Editing an antibody Fv against a Rothia nasimurium toxin

The target is a type II toxin-antitoxin system RelE/ParE family toxin from Rothia nasimurium: MSASSWSLIYDKDCIKALKKLDKPTRRRIMDALDWLASSPTPQAHCKALTGEFTGLWRYRIGNYRVILDLDQGELIIIALNAGHRSKIYR

The starting Fv, with heavy (HC) and light (LC) chains each numbered sequentially: VH: EVQLVESGGGLVQPGGSLRLSCAASGFTLSDFPIHWVRQAPGKGLEWVASIYEIIDFDSYADSVKGRFTISADTSKNTAYLQMNSLRAEDTAVYYCARAGINVGEIPDGDPNALNYWGQGTLVTVSS VL: DIQMTQSPSSLSASVGDRVTITCRASQSIGNYLAWYQQKPGKAPKLLIYSASNLQSGVPSRFSGSRSGTDFTLTISSLQPEDFATYYCQQGLGSIWTFGQGTKVEIK

Computed backbone of the complex, before any changes:
């Protein structure tokens, strides 16, 4: 069953964060996000966040994390922020 | 109206260099991914390179990596393909094309497809 | 690199025929596939993006579908202006690839 396709959108703050990383790491993260959006169920590969980030999701790529908004009604993934696991939560 | 116009093609000897230009009008070039796609005479389409200025991203096909450099000049609204160490197999019509964007609140087109194309410029690499 | 195997390489058809062209990806690419039409001496024109979405201004006789890694372009009733070469293109990640093309000729 080749179900629904998700659209991937980058928030401008996420772009800013990605530009601080070296090019190989940025490419790795962007390729992983494309793969995630190509998945029929992106949620299965992410962790739902709690506390002040309730309603958002985290996608792990090695030592890096991407904070996501997953809109299941519109099939949209919004990449909100990206960074090293030690810095992503402020 | 969105337009892309290639220039700079011509005849060049093997081992030579050539710089192609892609002049954009009707949009800000640096906001969109720009691609070069080539087509050898009587052959199919081959993706060559891309640049996405907003994210400081570029990519190259293995067949051209190390020999070709894609770049953009925001002040001239123009992308470039610098081609060095040219070979006979680089003979082709070179197209520039624009993909959609997926940055910000309102996407414009699809970032994984090329919905605007130039007319192409012919590069012939021959002794 | 992700390889796109396009078939047939050419076909002959008459006006009014239903035409089907296929591409197979060497690995999963989700819906990251586009279809293009190219006429001699012209730049390619986008027909279908995201596997099945019709590009603005493209006639509704064109449609795209996906089953796993198999993608299909269908022309429901071939028109005289549809004699052209058609290409698929995968757009997953940083390296893109085109299929080898399918030439649709008048019978």
């Amino acid at each position: 069953m080749s179900a629904s396709s998700w659209s991937l959108i980058y928030d401008k703050d996420c772009i800013k964060a990605l530009k601080k990383l070296d090019k190989p790491t940025r490419r790795r993260i962007m390729d992983a996000l494309d793969w995630l959006a190509s998945s029929p169920t992106p949620q299965a590969h992410c962790k739902a966040l709690t506390g002040e980030f309730t309603g958002l999701w985290r996608y792990r790529i090695g030592n890096y994390r991407v904070i996501l908004d997953l809109d299941q009604g519109e099939l949209i993934i919004i990449a909100l922020n990206a960074g090293h696991r030690s810095k992503i939560y402020r | 109206e969105v337009q892309l116009v290639e220039s700079g093609g011509g005849l060049v000897q093997p081992g030579g260099s050539l710089r192609l230009s892609c002049a954009a009008s009707g949009f800000t070039l640096s906001d969109f991914p720009i691609h070069w796609v080539r087509q050898a005479p009587g052959k199919g389409l081959e993706w060559v390179a891309s640049i996405y200025e907003i994210i400081d991203f570029d990519s190259y096909a293995d067949s051209v990596k190390g020999r070709f450099t894609i770049s953009a000049d925001t002040s001239k609204n123009t992308a470039y393909l610098q081609m060095n160490s040219l070979r006979a197999e680089d003979t082709a019509v070179y197209y520039c094309a624009r993909a959609g964007i997926n940055v910000g609140e309102i996407p414009d087109g699809d970032p994984n497809a090329l919905n605007y194309w130039g007319q192409g410029t012919l590069v012939t690499v021959s002794s | 690199d992700i390889q796109m195997t396009q078939s047939p390489s050419s076909l002959s058809a008459s006006v009014g025929d239903r035409v089907t062209i296929t591409c197979r990806a060497s690995q999963s690419i989700g819906n990251y596939l586009a279809w293009y039409q190219q006429k001699p001496g012209k730049a390619p024109k986008l027909l279908i993006y995201s596997a099945s979405n019709l590009q603005s201004g493209v006639p509704s006789r064109f449609s795209g579908s996906r089953s796993g890694t198999d993608f299909t372009l269908t022309i429901s009733s071939l028109q005289p202006e549809d004699f052209a070469t058609y290409y698929c293109q995968q757009g997953l990640g940083s390296i893109w690839t085109f299929g080898q093309g399918t030439k649709v000729e008048i019978k």

All structures and outcomes here are computed predictions, not laboratory measurements.

1. Problem: How does the starting design respond to HC asparagine 102 to phenylalanine, LC glycine 30 to serine and LC asparagine 31 to threonine? Solution: Computed binding drops sharply, and the start is kept. HC Asn102 in CDR-H3 had hydrogen-bonded to the backbone of target Leu8 and Tyr10, while LC Asn31 lay against target Ser5. The mutant has no reliable placement, leaving the cause unclear.

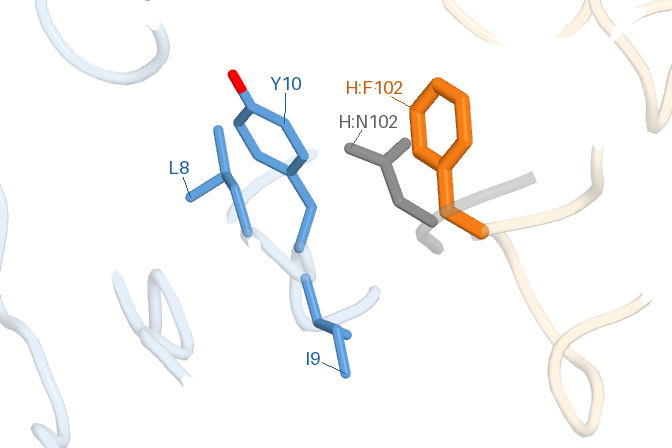
HC asparagine 102 to phenylalanine, overlaid on the earlier pose by target Leu8, Ile9 and Tyr10, with the old side chain gray, the new orange and the target blue. In every panel, a dashed line is a polar contact in that particular model; some don't hold up in repeat predictions, and the text doesn't count them.

2. Problem: What follows from HC isoleucine 55 to phenylalanine with HC isoleucine 106 to arginine? Solution: The pair is predicted to be highly advantageous and becomes the best design so far. In CDR-H2, HC Phe55 keeps isoleucine's contacts with target Ile15 and Met30, adds Tyr10 and Leu18, and hydrogen-bonds through its backbone to Arg26. The ring probably fills this hydrophobic pocket better, although HC Arg106, without lasting contacts, could also contribute.

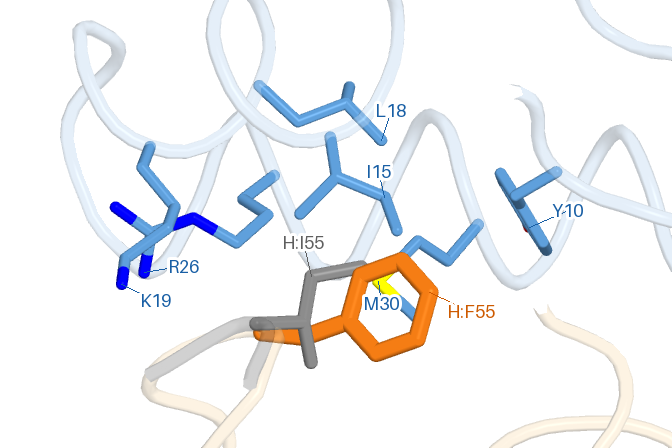
HC isoleucine 55 to phenylalanine among target Tyr10, Ile15, Leu18 and Met30.

3. Problem: How do HC phenylalanine 57 to tyrosine, aspartate 58 to leucine and glycine 104 to phenylalanine fare? Solution: They fall far behind in the prediction, with no dependable pose. HC Phe57 had rested on target Arg27 and Met30, HC Asp58 formed a salt bridge with target Lys23, and HC Gly104 paired with target Tyr10's backbone. Lost charge pairing or crowding could be responsible.

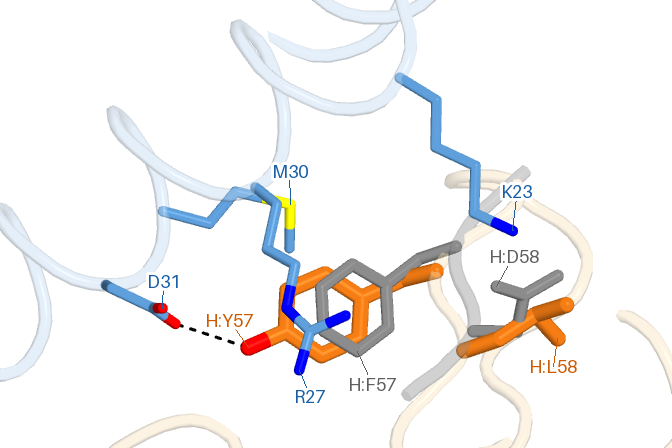
HC phenylalanine 57 to tyrosine and aspartate 58 to leucine near target Lys23, Arg27 and Met30.

4. Problem: What does HC phenylalanine 57 to leucine do alone? Solution: It is expected to enhance affinity and is carried forward. Leucine retains target Arg27 and Met30 and also reaches Arg26, suggesting that a smaller, branched side chain fits better along this helix.

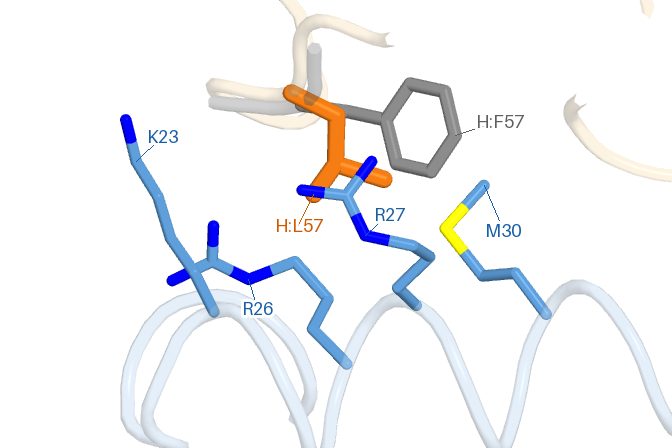
HC phenylalanine 57 to leucine beside target Arg26, Arg27 and Met30.

5. Problem: What about LC leucine 92 to serine, in CDR-L3? Solution: Computed binding goes down. Serine gives up leucine's packing against target Asp34, and LC Ser94 loses its backbone hydrogen bond to target Asp31. New contacts elsewhere do not compensate, so hydrophobic bulk seems useful here.

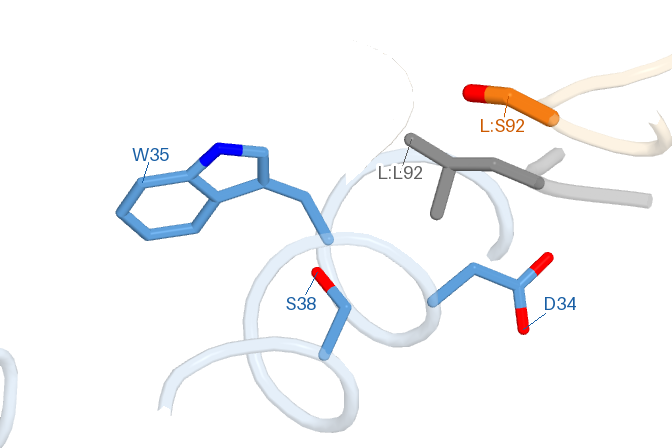
LC leucine 92 to serine near target Asp34 and Trp35.

6. Problem: How do HC isoleucine 54 to tyrosine, HC asparagine 102 to valine and LC tyrosine 32 to histidine compare with the best design so far? Solution: The mutant is less likely to bind, by the model. LC His32 adds a hydrogen bond to target Asp34, but HC Tyr54 loses the backbone bond to target Lys19, and HC Val102 the one to target Tyr10. HC Phe55 also leaves target Tyr10 and Leu18, so a disturbed pocket may be the cost.

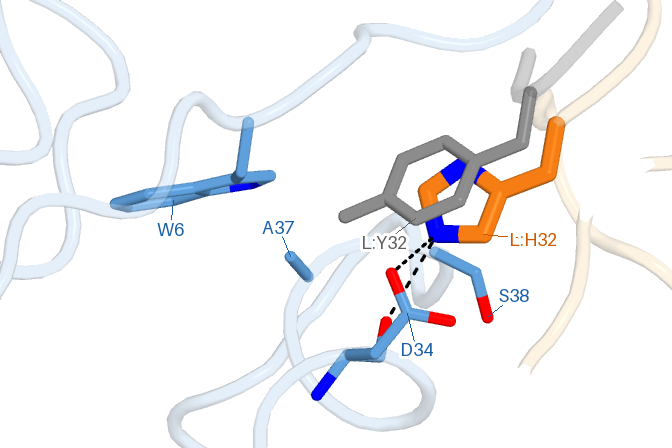
LC tyrosine 32 to histidine by target Asp34 and Ser38.

7. Problem: What comes of HC isoleucine 101 to serine, proline 107 to glutamine and asparagine 115 to aspartate? Solution: These CDR-H3 edits come out ahead in the prediction and are all kept. HC Gln107 lies against target Ile9 as proline did, and the other two make no persistent contact. Backbone atoms of target Leu8 and Trp6 gain hydrogen bonds from HC Asn102 and LC Tyr32, respectively. The loop may settle better, but no single edit can be credited.

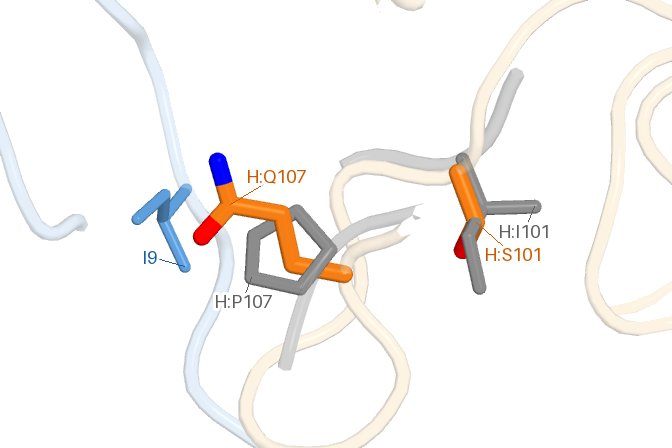
HC proline 107 to glutamine and isoleucine 101 to serine, with target Ile9.

8. Problem: What is the effect of HC serine 59 to glutamate? Solution: It is predicted to be tolerated, without gain, and is not kept. Glutamate forms a salt bridge with target Arg27, which serine only grazed. Lost LC hydrogen bonds to target Ser5 and Trp6 may offset it.

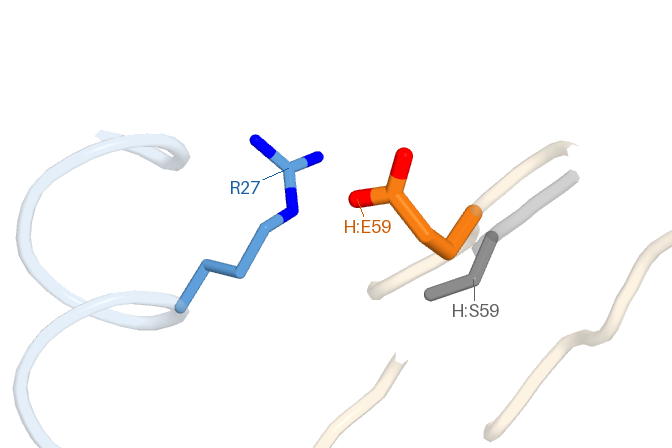
HC serine 59 to glutamate beside target Arg27.

9. Problem: How does LC leucine 92 to isoleucine fare? Solution: Computed binding holds level, so leucine stays. Isoleucine still covers target Asp34 and adds Trp35, consistent with either hydrophobic shape being adequate.

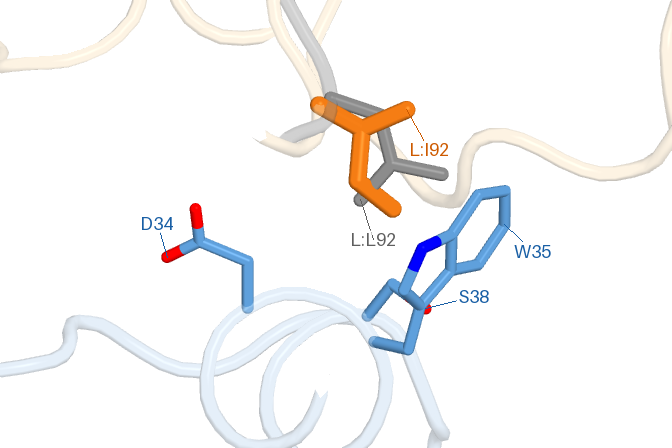
LC leucine 92 to isoleucine by target Asp34 and Trp35.

10. Problem: What happens with HC phenylalanine 55 to tyrosine and asparagine 102 to aspartate? Solution: They are predicted to be severely damaging, and the pose becomes uncertain. Tyrosine would bring a hydroxyl into the hydrophobic pocket, while aspartate lacks the amide that probably donates a hydrogen bond to target Leu8's backbone. Either could matter.

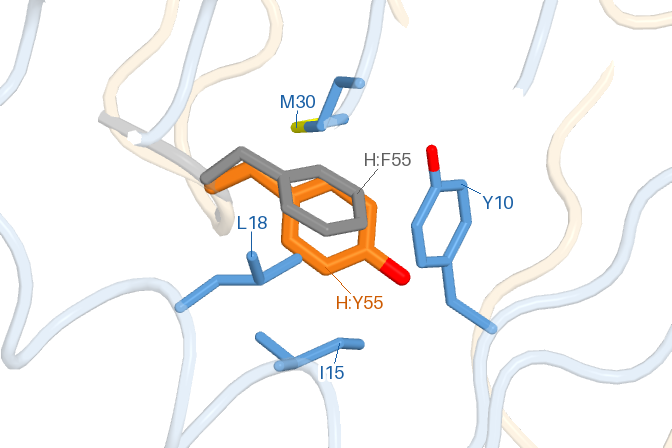
HC phenylalanine 55 to tyrosine, overlaid on the earlier pose among target Tyr10, Ile15, Leu18 and Met30.

11. Problem: And HC isoleucine 54 to glutamate, phenylalanine 55 to aspartate and asparagine 102 to phenylalanine? Solution: The mutant is far less likely to bind, by the model, which cannot place it reliably. Acids replace the hydrophobic side chains covering target Ile15 and Met30, where burying charge is probably costly, and the amide beside target Leu8 disappears too.

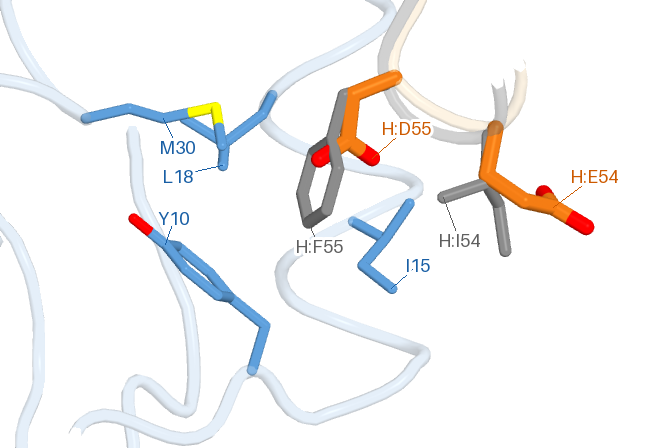
HC phenylalanine 55 to aspartate and isoleucine 54 to glutamate, overlaid on the earlier pose near target Ile15 and Met30.

12. Problem: What results from HC aspartate 58 to glycine, HC glycine 104 to asparagine and LC tyrosine 32 to aspartate? Solution: The prediction is about even, and the best design so far stands. HC Gly58 keeps a backbone bond to target Arg27 but loses the salt bridge there. HC Asn104 no longer pairs with target Tyr10, and LC Asp32 merely brushes target Ser38. The contacts do not explain why these losses cost so little.

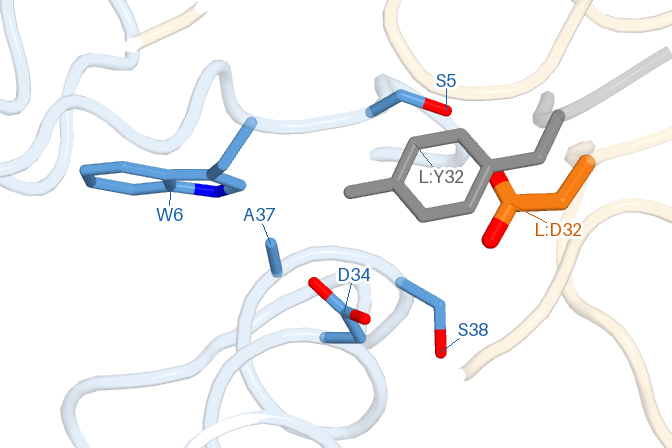
LC tyrosine 32 to aspartate near target Trp6, Ala37 and Ser38.

13. Problem: How do HC phenylalanine 55 to glutamate and aspartate 56 to histidine perform? Solution: They are expected to reduce affinity greatly, and no trustworthy pose emerges. Glutamate would put charge in the hydrophobic pocket, and histidine cannot reproduce HC Asp56's salt bridge with target Lys23. Both are plausible causes.

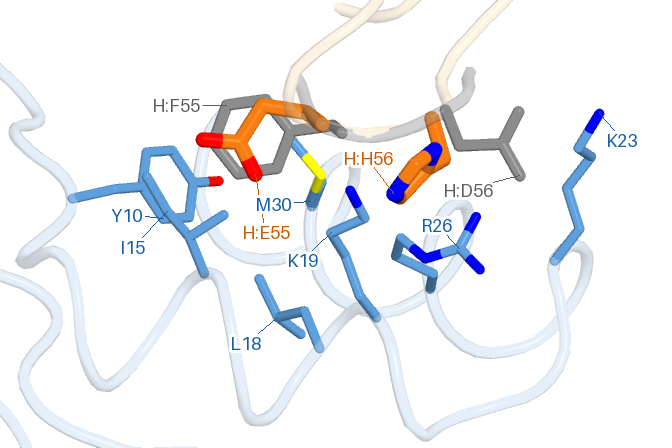
HC phenylalanine 55 to glutamate and aspartate 56 to histidine, overlaid on the earlier pose by target Ile15, Lys23 and Met30.

14. Problem: What about HC phenylalanine 55 to tryptophan with LC tyrosine 32 to serine? Solution: This mutant comes out behind in the prediction. Tryptophan keeps phenylalanine's contacts, but CDR-H3 loses hydrogen bonds to target Leu8 and Tyr10, perhaps displaced by the larger ring. LC Ser32 also gives up target Trp6 and Ala37, so the cause is not isolated.

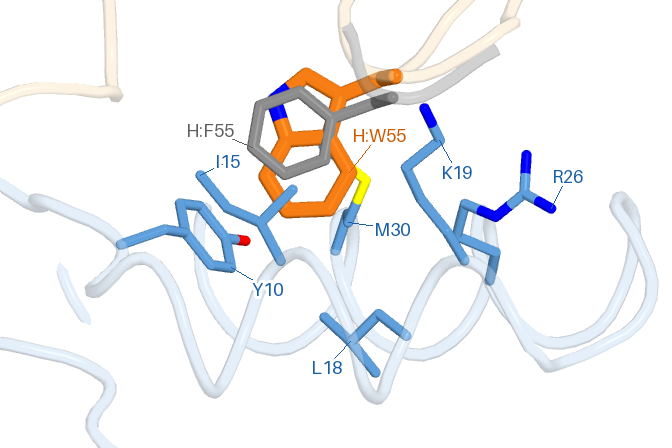
HC phenylalanine 55 to tryptophan among target Tyr10, Ile15, Leu18 and Met30.

15. Problem: What do HC aspartate 56 to tyrosine, asparagine 102 to isoleucine and valine 103 to leucine do? Solution: Computed binding goes down steeply. HC Tyr56 lies against target Lys19, abandoning bonds to Lys23 and Arg26. HC Ile102 holds target Tyr10 but loses Leu8, and HC Leu103 only skims target Ile15, where valine packed. These losses probably add up.

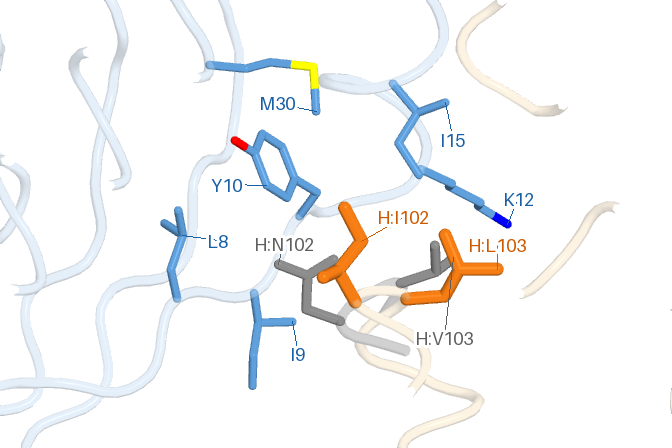
HC asparagine 102 to isoleucine and valine 103 to leucine near target Leu8, Tyr10 and Ile15.

16. Problem: How do HC phenylalanine 55 to leucine, LC glycine 93 to tryptophan and LC serine 94 to leucine fare? Solution: The set is predicted to be strongly damaging. LC Trp93 and LC Leu94 engage target Asp31 and Arg27, respectively, but HC Leu55 reaches only target Ile15 and Met30, losing Tyr10 and Leu18. An underfilled pocket is plausible, though the bulkier CDR-L3 may also hurt.

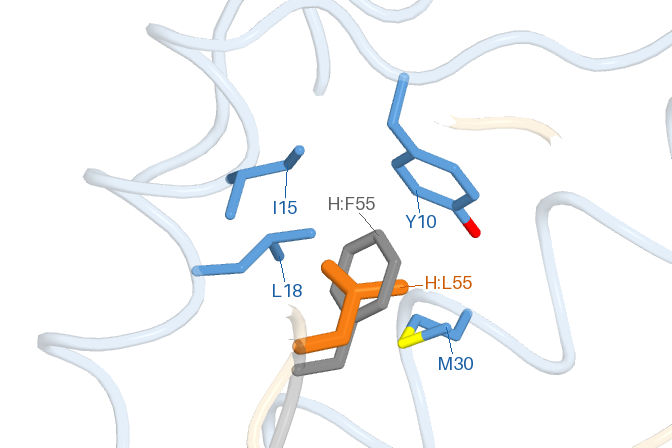
HC phenylalanine 55 to leucine among target Tyr10, Ile15, Leu18 and Met30.

17. Problem: What does HC isoleucine 54 to valine change? Solution: Predicted affinity stays about the same, and isoleucine remains. Valine keeps the backbone bond to target Lys19 but no longer packs against Ile15, suggesting that this packing is dispensable.

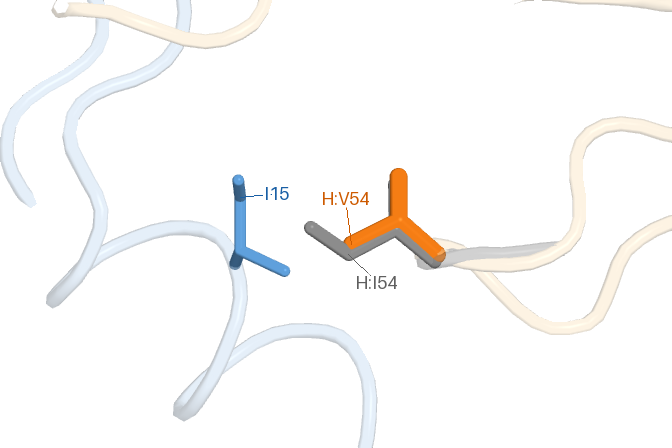
HC isoleucine 54 to valine beside target Ile15.

18. Problem: What follows from LC tyrosine 32 to phenylalanine, glutamine 55 to alanine and leucine 92 to phenylalanine? Solution: They are predicted to be tolerated, with no advantage, and are not adopted. LC Phe32 loses the bond to target Trp6 but covers Asp34, Ala37 and Ser38. LC Phe92 trades target Asp34 for Trp35, and LC position 55 stays out of contact. The new packing may balance the losses.

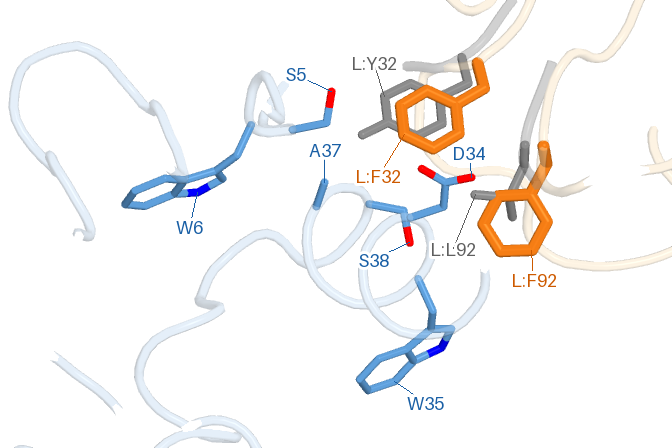
LC tyrosine 32 to phenylalanine and leucine 92 to phenylalanine near target Asp34, Trp35 and Ser38.

The best design overall is mutant 7, which includes the edits of mutants 2 and 4 and is predicted to bind far better than the start: VH: EVQLVESGGGLVQPGGSLRLSCAASGFTLSDFPIHWVRQAPGKGLEWVASIYEIFDLDSYADSVKGRFTISADTSKNTAYLQMNSLRAEDTAVYYCARAGSNVGERQDGDPNALDYWGQGTLVTVSS VL: DIQMTQSPSSLSASVGDRVTITCRASQSIGNYLAWYQQKPGKAPKLLIYSASNLQSGVPSRFSGSRSGTDFTLTISSLQPEDFATYYCQQGLGSIWTFGQGTKVEIK

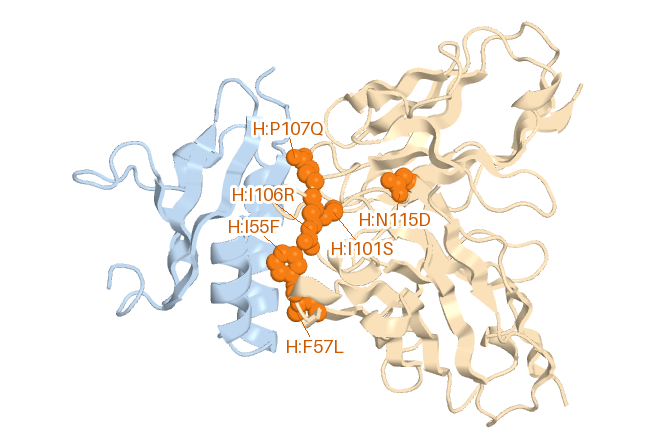
The final complex, with the target pale blue, the binder pale orange and side chains differing from the start as orange spheres.

The predictions favor an interface carried by CDR-H2 and CDR-H3. HC Phe55 fills the pocket of target Tyr10, Ile15, Leu18 and Met30, with HC Leu57 along target Arg26 and Arg27 and HC Asp56 paired with target Lys23. HC Asn102 offers an amide to the target's Leu8–Tyr10 strand, and compact HC Val103 covers target Ile15. LC position 92 suits a hydrophobic side chain near target Asp34 and Trp35, while LC position 32 appears more permissive.

The predictions argue against serine at LC 92, against charged, hydroxyl-bearing, smaller or larger replacements for HC Phe55, and against replacing HC Asp56 or HC Asn102, although these HC positions were only edited alongside others. An extra salt bridge to target Arg27 brings no computed gain.